Engineer: How does a small helical binder grip a site where oily and aromatic side chains lie among charged ones, spread over strands, loops and a helix? The target is a DUF4440 domain-containing protein from Acidobacteriota, and the binder has 64 residues.

Target sequence: MKLDRIFAVLLCGSLGMLAFGQTTTTPPKLLTPTQQALVAAEKSFIAAAKKGDAEYFKRTLTDDYSLVGFDGQLHDRQETLGELGSGGVNVMPYNVKVVELGDAAAIVTYDVVMQVPPAEDQGAPPRYQHWSSTWIKQGDQWKIKFQQTTPTHWGDW

Starting binder: SPAEFFARFSLAEPEEARRRAEALRADPEAFLRSWFGPRIPERPRRILRENFRAFGMEDLLPFL

Predicted complex (target, then binder):
Amino acid sequence: MKLDRIFAVLLCGSLGMLAFGQTTTTPPKLLTPTQQALVAAEKSFIAAAKKGDAEYFKRTLTDDYSLVGFDGQLHDRQETLGELGSGGVNVMPYNVKVVELGDAAAIVTYDVVMQVPPAEDQGAPPRYQHWSSTWIKQGDQWKIKFQQTTPTHWGDW
Amino acid sequence: SPAEFFARFSLAEPEEARRRAEALRADPEAFLRSWFGPRIPERPRRILRENFRAFGMEDLLPFL
């Protein structure tokens, strides 16, 4: 029995193949060890962004990290550390996928919905976005080299 | 279950997944409006319907 392979927190991909003899309406998907590690890493990033864990970002973002934000602008590491260190990024990710680029690099992509308080809808960030994170392995540690977020819904900002 | 949905679908930590599941069950309309807004666009709505079915939450489909 392959319990250690299936206990991954996340089902990736919408067209996965059956991995067990028991199935529901959503087929299970086998995660590679790299995919499991990257899902866990992205989960940690999301949790840190909610809490404003500045030390997490300092050790996890590469020295040459950059971000294309939903404002369409490129932001460098120092700017992003200031933003992420403030915390309060409250998102619900879904439809997570891992695109492996070999043993030492991967892209994690997913949809998010960002909780927007009703009283602050004006000027709020887009509620619906697609996030991507490009991870590279430096030594035994996965680090984020690049991120991009794109609004995914026109007219319902 | 709702707790499984939030833990596996949205990568919530176990305690947060449980809190979200409780909030969703207590007032589905308010919870969904808070997160997804007053009108859920077609694509996220379709994904939510598929996942609600997958996690045994068919009784909540009318709120989507």
């Amino acid at each position: 029995m392959k319990l250690d392979r299936i206990f991954a927190v996340l089902l990736c991909g919408s067209l996965g193949m059956l991995a067990f003899g028991q199935t529901t309406t959503t087929p299970p998907k086998l995660l590679t060890p790299t995919q499991q590690a990257l899902v866990a890493a992205e989960k940690s990033f999301i949790a840190a962004a909610k809490k404003g864990d500045a030390e997490y970002f300092k050790r996890t973002l590469t020295d040459d990290y950059s971000l294309v934000g939903f404002d369409g602008q490129l932001h460098d590491r120092q700017e992003t550390l200031g933003e992420l260190g403030s915390g309060g990024v409250n998102v619900m990710p879904y439809n997570v996928k891992v695109v492996e680029l070999g043993d030492a690099a991967a892209i994690v992509t997913y949809d998010v919905v960002m909780q927007v308080p009703p009283a602050e809808d004006q000027g709020a960030p887009p509620r619906y976005q697609h996030w991507s994170s490009t991870w590279i392995k430096q030594g035994d540690q996965w680090k984020i080299k690049f991120q991009q977020t794109t609004p995914t819904h026109w007219g319902d900002w | 279950s709702p707790a499984e949905f939030f833990a596996r679908f949205s990568l919530a930590e176990p305690e947060e997944a449980r809190r979200r599941a409780e909030a969703l069950r207590a007032d589905p309309e308010a919870f969904l409006r808070s997160w997804f807004g007053p009108r859920i666009p077609e694509r996220p709505r379709r994904i939510l319907r598929e996942n609600f079915r997958a996690f045994g939450m068919e009784d909540l489909l009318p709120f989507l």

Analyst: It has to cover the nonpolar patches without stranding polar groups. Every structure and outcome here is computed, and none is measured. At the start, binder Phe6, Phe31 and Trp35 gather around target Met92, binder Phe36 lies against target Val113 and Tyr128, and binder Glu16 and Arg43 form salt bridges with target Lys50 and Asp111.

Engineer: What does R8G/G37V do to the starting design?

Analyst: Binder Arg8, in helix 1, has no lasting target contact, and loop residue Gly37 only grazes target Arg127. The modelled interface deteriorates sharply, and no reliable pose emerges. Lost contacts hardly explain that. Glycine may loosen the helix, or valine may strain the loop.

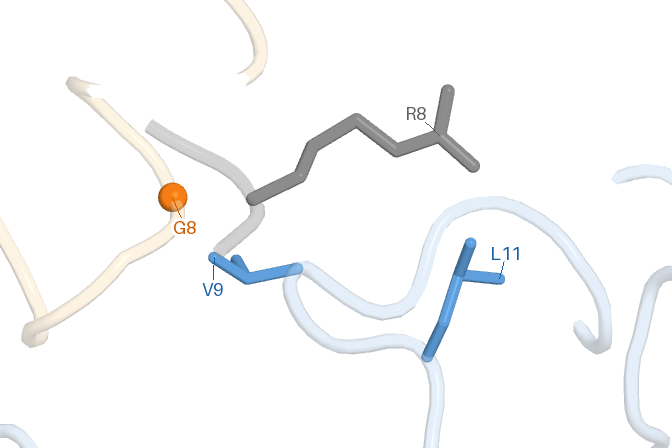
R8G is overlaid on the earlier pose near target Val9 and Leu11, with the old side chain gray, the new one orange and target residues blue. Dashes in these pictures mark polar contacts in a single prediction; a bond that most other predictions lack is treated as absent in the text.

Engineer: And F6H/P44E?

Analyst: Binder Phe6 rests on target Met92, and Pro44, in helix 4, on target Tyr128. Predicted binding is about the same, so the starting design stays. The pose shifts: His6 scarcely reaches Met92, while Glu44 hydrogen-bonds to target Tyr94 and His153. A loss and a gain may be cancelling.

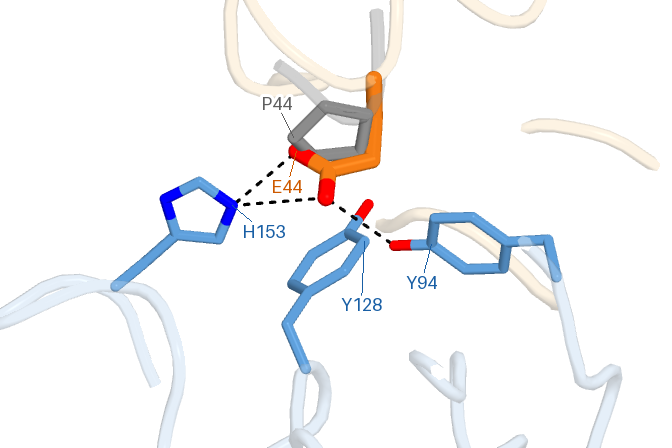
P44E is shown with target Tyr94, Tyr128 and His153.

Engineer: What about I40V?

Analyst: Binder Ile40 sits in a loop, just brushing target Tyr128. The modelled interface is essentially unchanged, and the mutation is not kept. Valine brushes the same ring, so the missing carbon probably does little there.

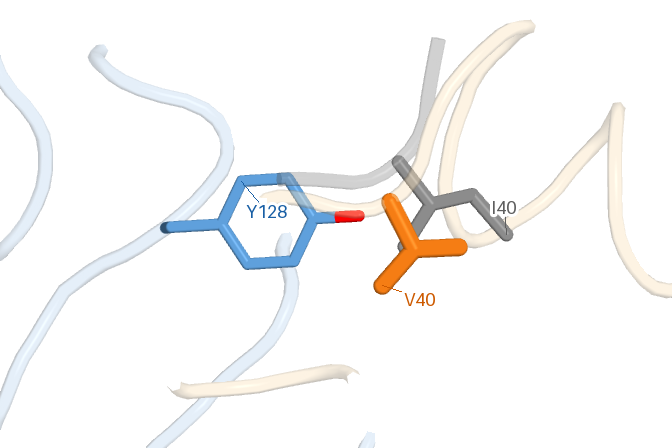
I40V is shown beside target Tyr128.

Engineer: How does R33W/W35L fare?

Analyst: Both are in binder helix 3. Arg33 skims target Arg127, while Trp35 covers target Asn90, Val91, Met92 and Gln115 and has a backbone hydrogen bond with Arg127. The design is predicted to bind worse and has no dependable pose. Leucine probably cannot replace the broad indole ring, though the new tryptophan may also interfere.

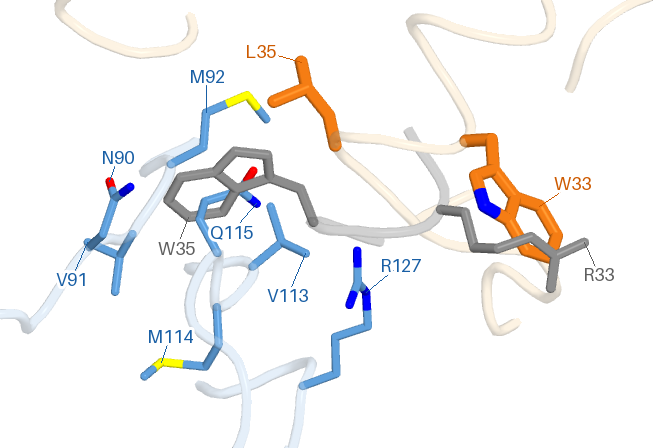
R33W/W35L is shown with target residues including Met92, Gln115 and Arg127.

Engineer: What happens with F9E?

Analyst: Binder Phe9, in helix 1, leans on target Tyr94. The modelled interface improves greatly, making this the best design so far. Glu9 makes a backbone-to-backbone hydrogen bond with target Asn95 and also bonds to the backbone of target Val96. Nearby, binder Ala7 and Arg8 gain hydrogen bonds to target Lys43 and Lys29, and binder Leu11 reaches target Tyr110, although binder Ser34 loses its bond to target Gln115. The likely lesson is that exposed backbone here needs a polar partner, which a phenyl ring cannot supply.

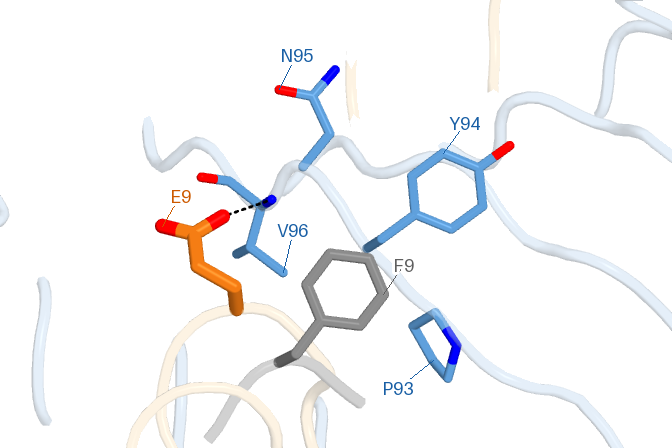
F9E is shown with target Pro93, Tyr94, Asn95 and Val96.

Engineer: With Glu9 in place, what does R8V/P44V do?

Analyst: Binder Arg8 now bonds to the backbone of target Lys29, and Pro44 touches target Tyr94 and Tyr128. This design is predicted to bind much worse. Val44 keeps both ring contacts, but Val8 makes only glancing ones. That points toward the lost arginine bond, though valine is also a poor helix former at either position.

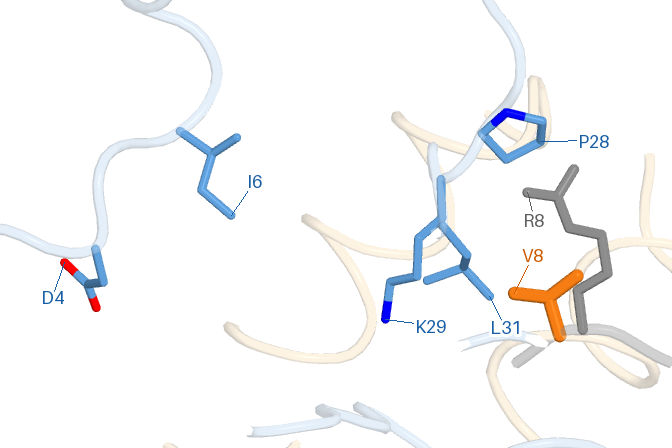
R8V is shown with target residues including Pro28, Lys29 and Leu31.

Engineer: And S10G/P44E?

Analyst: Binder Ser10, at the end of helix 1, bonds to the backbone of target Pro93, while Pro44 lies against the two target tyrosines. The modelled interface improves, and this becomes the best design so far. Gly10 hardly touches Pro93, but Glu44 keeps Tyr128 and hydrogen-bonds to target Thr152 and His153. Binder Glu9 settles against target Tyr94 and Val96, losing its backbone-to-backbone bond with Asn95. Glutamate's reach and glycine's flexibility could both help, and neither is tested alone.

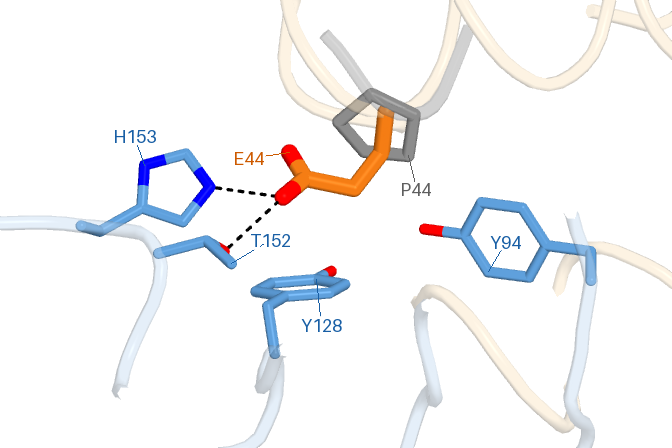
P44E is shown with target Tyr94, Tyr128, Thr152 and His153.

Engineer: Building on Glu9, Gly10 and Glu44, what about E13P/R39K?

Analyst: Both are binder loop residues: Glu13 contacts target Ala47, and Arg39 lightly touches target Tyr128. Predicted binding is far worse. Lys39 behaves much like arginine, but Pro13 leaves the target, and binder Glu9 and Asn51 lose contacts with target Val96 and Asn95. Proline may be distorting its loop.

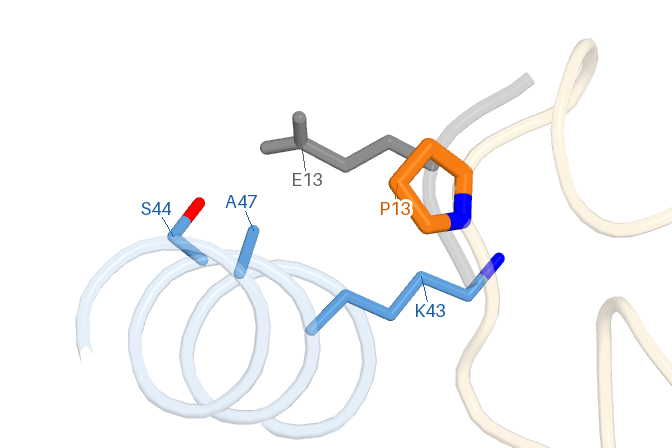
E13P is shown with target Lys43, Ser44 and Ala47.

Engineer: What comes of E9I/A12W?

Analyst: Binder Glu9 now lies along target Tyr94, Asn95 and Val96, hydrogen-bonding to the backbone of all three. Loop residue Ala12 grazes target Lys43. The modelled interface deteriorates severely, leaving no trustworthy pose. Isoleucine's side chain cannot hydrogen-bond, and tryptophan may crowd the loop, so either could be responsible.

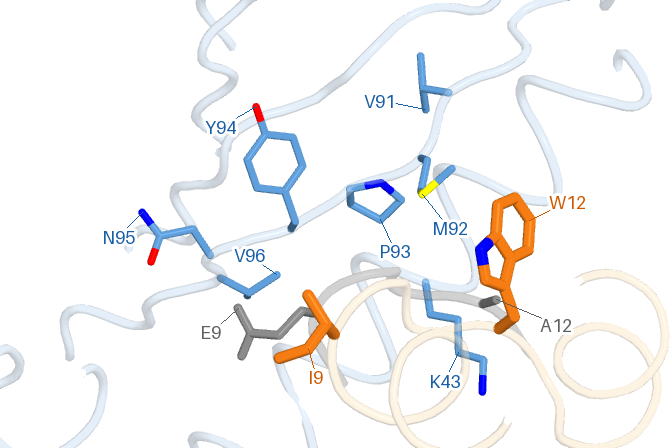
E9I/A12W is shown with target Lys43 and the stretch from Val91 to Val96.

Engineer: And F36H by itself?

Analyst: Binder Phe36, in helix 3, nestles among target Met92, Tyr94, Val113 and Tyr128, with a backbone hydrogen bond to the last. The design is predicted to bind far worse. His36 keeps Val113 and hydrogen-bonds to Tyr128 but gives up Met92 and Tyr94, and binder Phe5 and Glu9 also slip off Tyr94. As a lone mutation, it is good evidence that this hydrophobic patch prefers a nonpolar ring to a smaller, polar one.

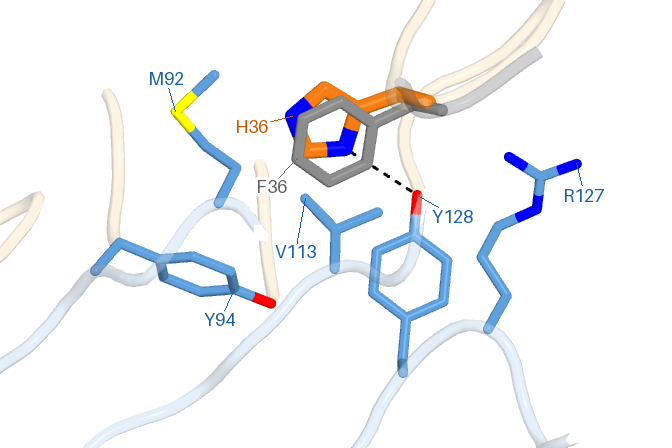
F36H is shown with target Met92, Tyr94, Val113, Arg127 and Tyr128.

Engineer: Where does E9D/A54E lead?

Analyst: Binder Glu9 holds the target backbone from Tyr94 to Val96, while Ala54, in helix 4, has no regular partner. The modelled interface deteriorates markedly. Of those backbone bonds, Asp9 retains only the one to Asn95, and binder Ala7 and Arg8 lose their hydrogen bonds. Glu54 just skims target Thr24 and Thr25. Aspartate has the same charge but seems too short, although Glu54 may contribute.

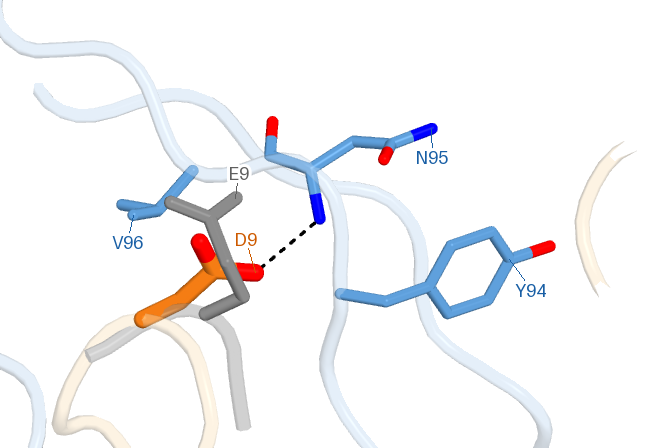
E9D is shown with target Tyr94, Asn95 and Val96.

Engineer: What about E9P/F36I?

Analyst: This replaces the binder's backbone-gripping glutamate and its ring among target Met92, Tyr94, Val113 and Tyr128. Predicted binding is much worse, with no credible pose. Proline lacks both a carboxylate and a backbone NH, and branched isoleucine may fit poorly where a flat ring sits. Their effects cannot be separated.

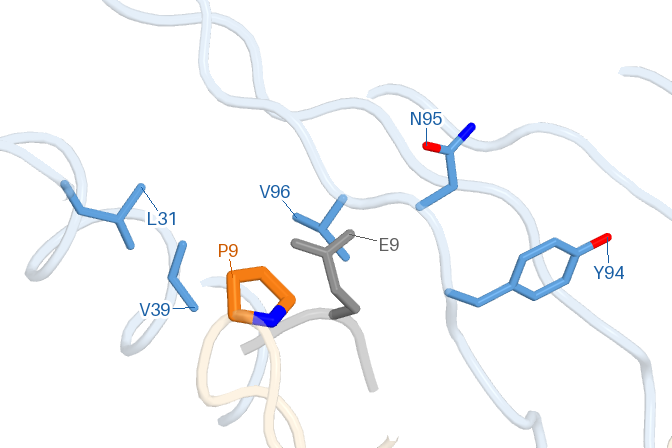
E9P is shown with target Leu31, Val39, Tyr94, Asn95 and Val96.

Engineer: How does E9Y/E44R compare?

Analyst: Binder Glu9 bonds along target Tyr94 to Val96, and Glu44 to target Thr152 and His153. The design is predicted to bind worse. Tyr9 keeps the backbone pairing with Tyr94 but loses the other two bonds. Arg44 forms a salt bridge with target Asp111, while binder Arg43 loses its own. Moving that bridge apparently fails to repay the hydrogen bonds lost at both positions.

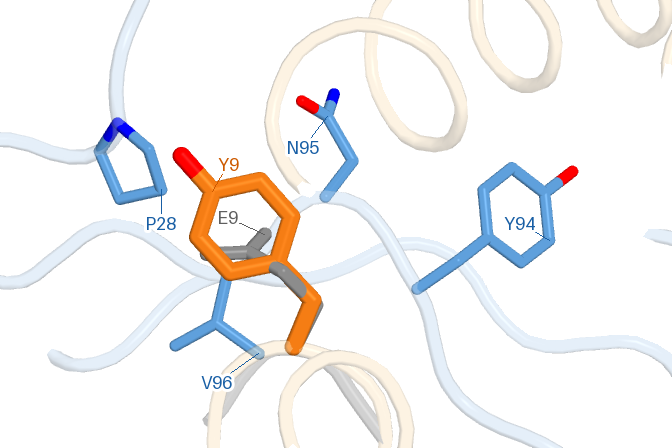
E9Y is shown with target Pro28, Tyr94, Asn95 and Val96.

Engineer: And E9H/L11F?

Analyst: Next to Glu9 and its three backbone partners, binder loop residue Leu11 fits among target Glu42, Lys43, Ile46, Pro93, Val96 and Tyr110. The modelled interface deteriorates greatly. Phe11 touches the same residues, and His9 still bonds to Asn95 and Val96. However, the pairing with Tyr94 goes, as does the salt bridge from binder Glu16 to target Lys50. The rings may displace the binder, but contacts only partly explain so large a drop.

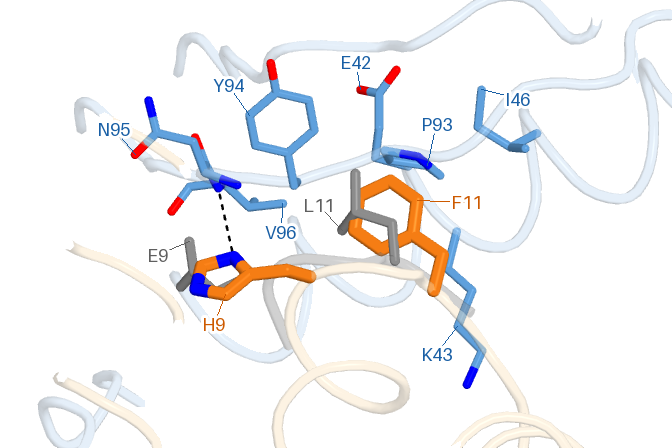
E9H/L11F is shown with target Glu42, Lys43, Ile46 and Pro93 to Val96.

Engineer: What does F36R/F55Y do?

Analyst: Binder Phe36 occupies the hydrophobic patch around target Val113, while Phe55, in helix 4, makes no consistent target contact. The design is predicted to bind far worse, and its placement is uncertain. A charge in that patch is the likelier cause, in line with the histidine result, though Tyr55 could disturb the binder's fold.

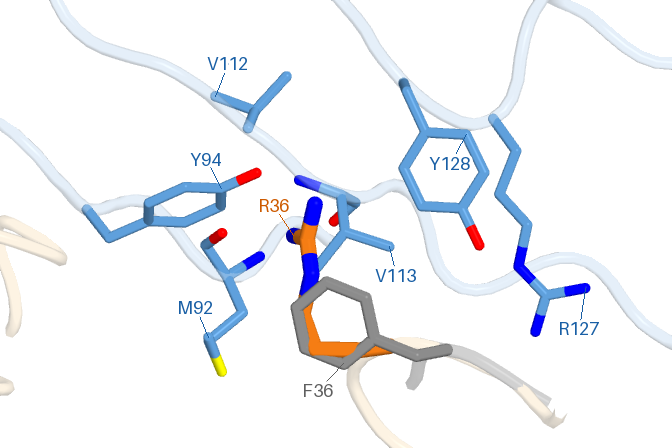
F36R is overlaid on the earlier pose with target residues including Met92, Tyr94, Val113 and Tyr128.

Engineer: What about A12F/R43P?

Analyst: Binder Ala12 scarcely meets target Lys43. Binder Arg43, in helix 4, pairs with target Asp111 and rests on Thr152. The modelled interface deteriorates steeply. Phe12 finds target Met92 and Pro93, but Pro43 cannot make the salt bridge, and binder Glu9 loses its packing on target Tyr94 and Val96. Both the missing charge and the added bulk are plausible causes.

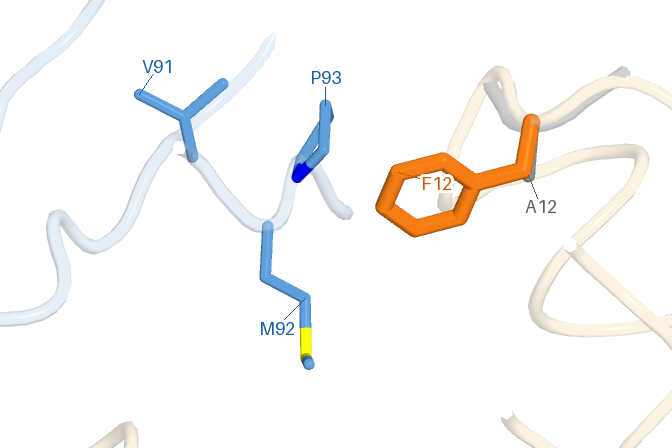
A12F is shown with target Val91, Met92 and Pro93.

Engineer: And S34Q?

Analyst: Binder Ser34, in helix 3, only brushes target Gln115 and Arg127. Predicted binding holds about steady, so the mutation is not adopted. Gln34 rests against Gln115 and has a backbone hydrogen bond with Arg127, while binder Glu44 comes close to the like-charged target Asp111. The added contacts may be too peripheral to matter, or offset by that repulsion.

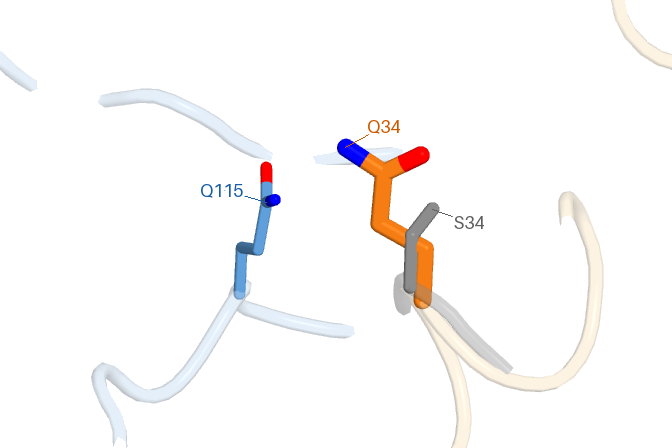
S34Q is shown beside target Gln115.

Engineer: Which design is best overall?

Analyst: The one carrying F9E/S10G/P44E. It is predicted to bind far better than the start, and its interface is modelled with confidence.

Final binder: SPAEFFAREGLAEPEEARRRAEALRADPEAFLRSWFGPRIPERERRILRENFRAFGMEDLLPFL

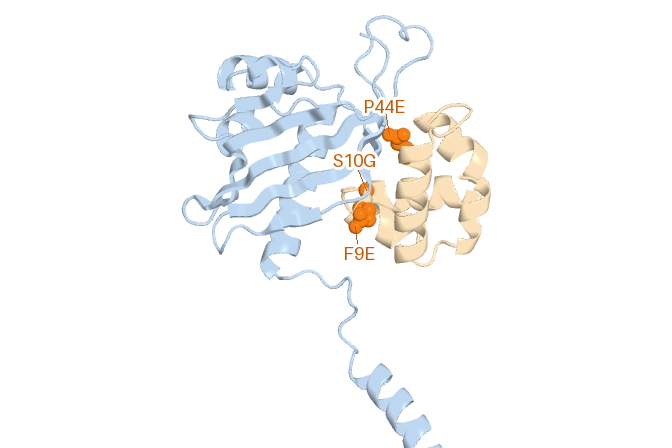
The whole final complex shows the target in pale blue, the binder in pale orange and the side chains that differ from the start as orange spheres.

Engineer: So what does this target want from a binder?

Analyst: The predictions favor polar anchors around a nonpolar center. The clearest cases are glutamate at binder position 9, along the target backbone from Tyr94 to Val96, and phenylalanine at 36, among target Met92, Tyr94, Val113 and Tyr128.

With less certainty, since the evidence comes from paired mutations, they favor binder Trp35 over target Met92 and Leu11 beside target Ile46 and Val96. The same goes for binder Arg8 reaching the backbone of target Lys29, Arg43 pairing with target Asp111, and Glu44 bonding to target Thr152 and His153, accompanied by Gly10.

Binder positions 34 and 40 tolerate the modest changes tried. The predictions argue against shorter, nonpolar or aromatic replacements at 9 and polar or charged ones at 36, and more tentatively against bulk at 12 and proline at 13 or 43.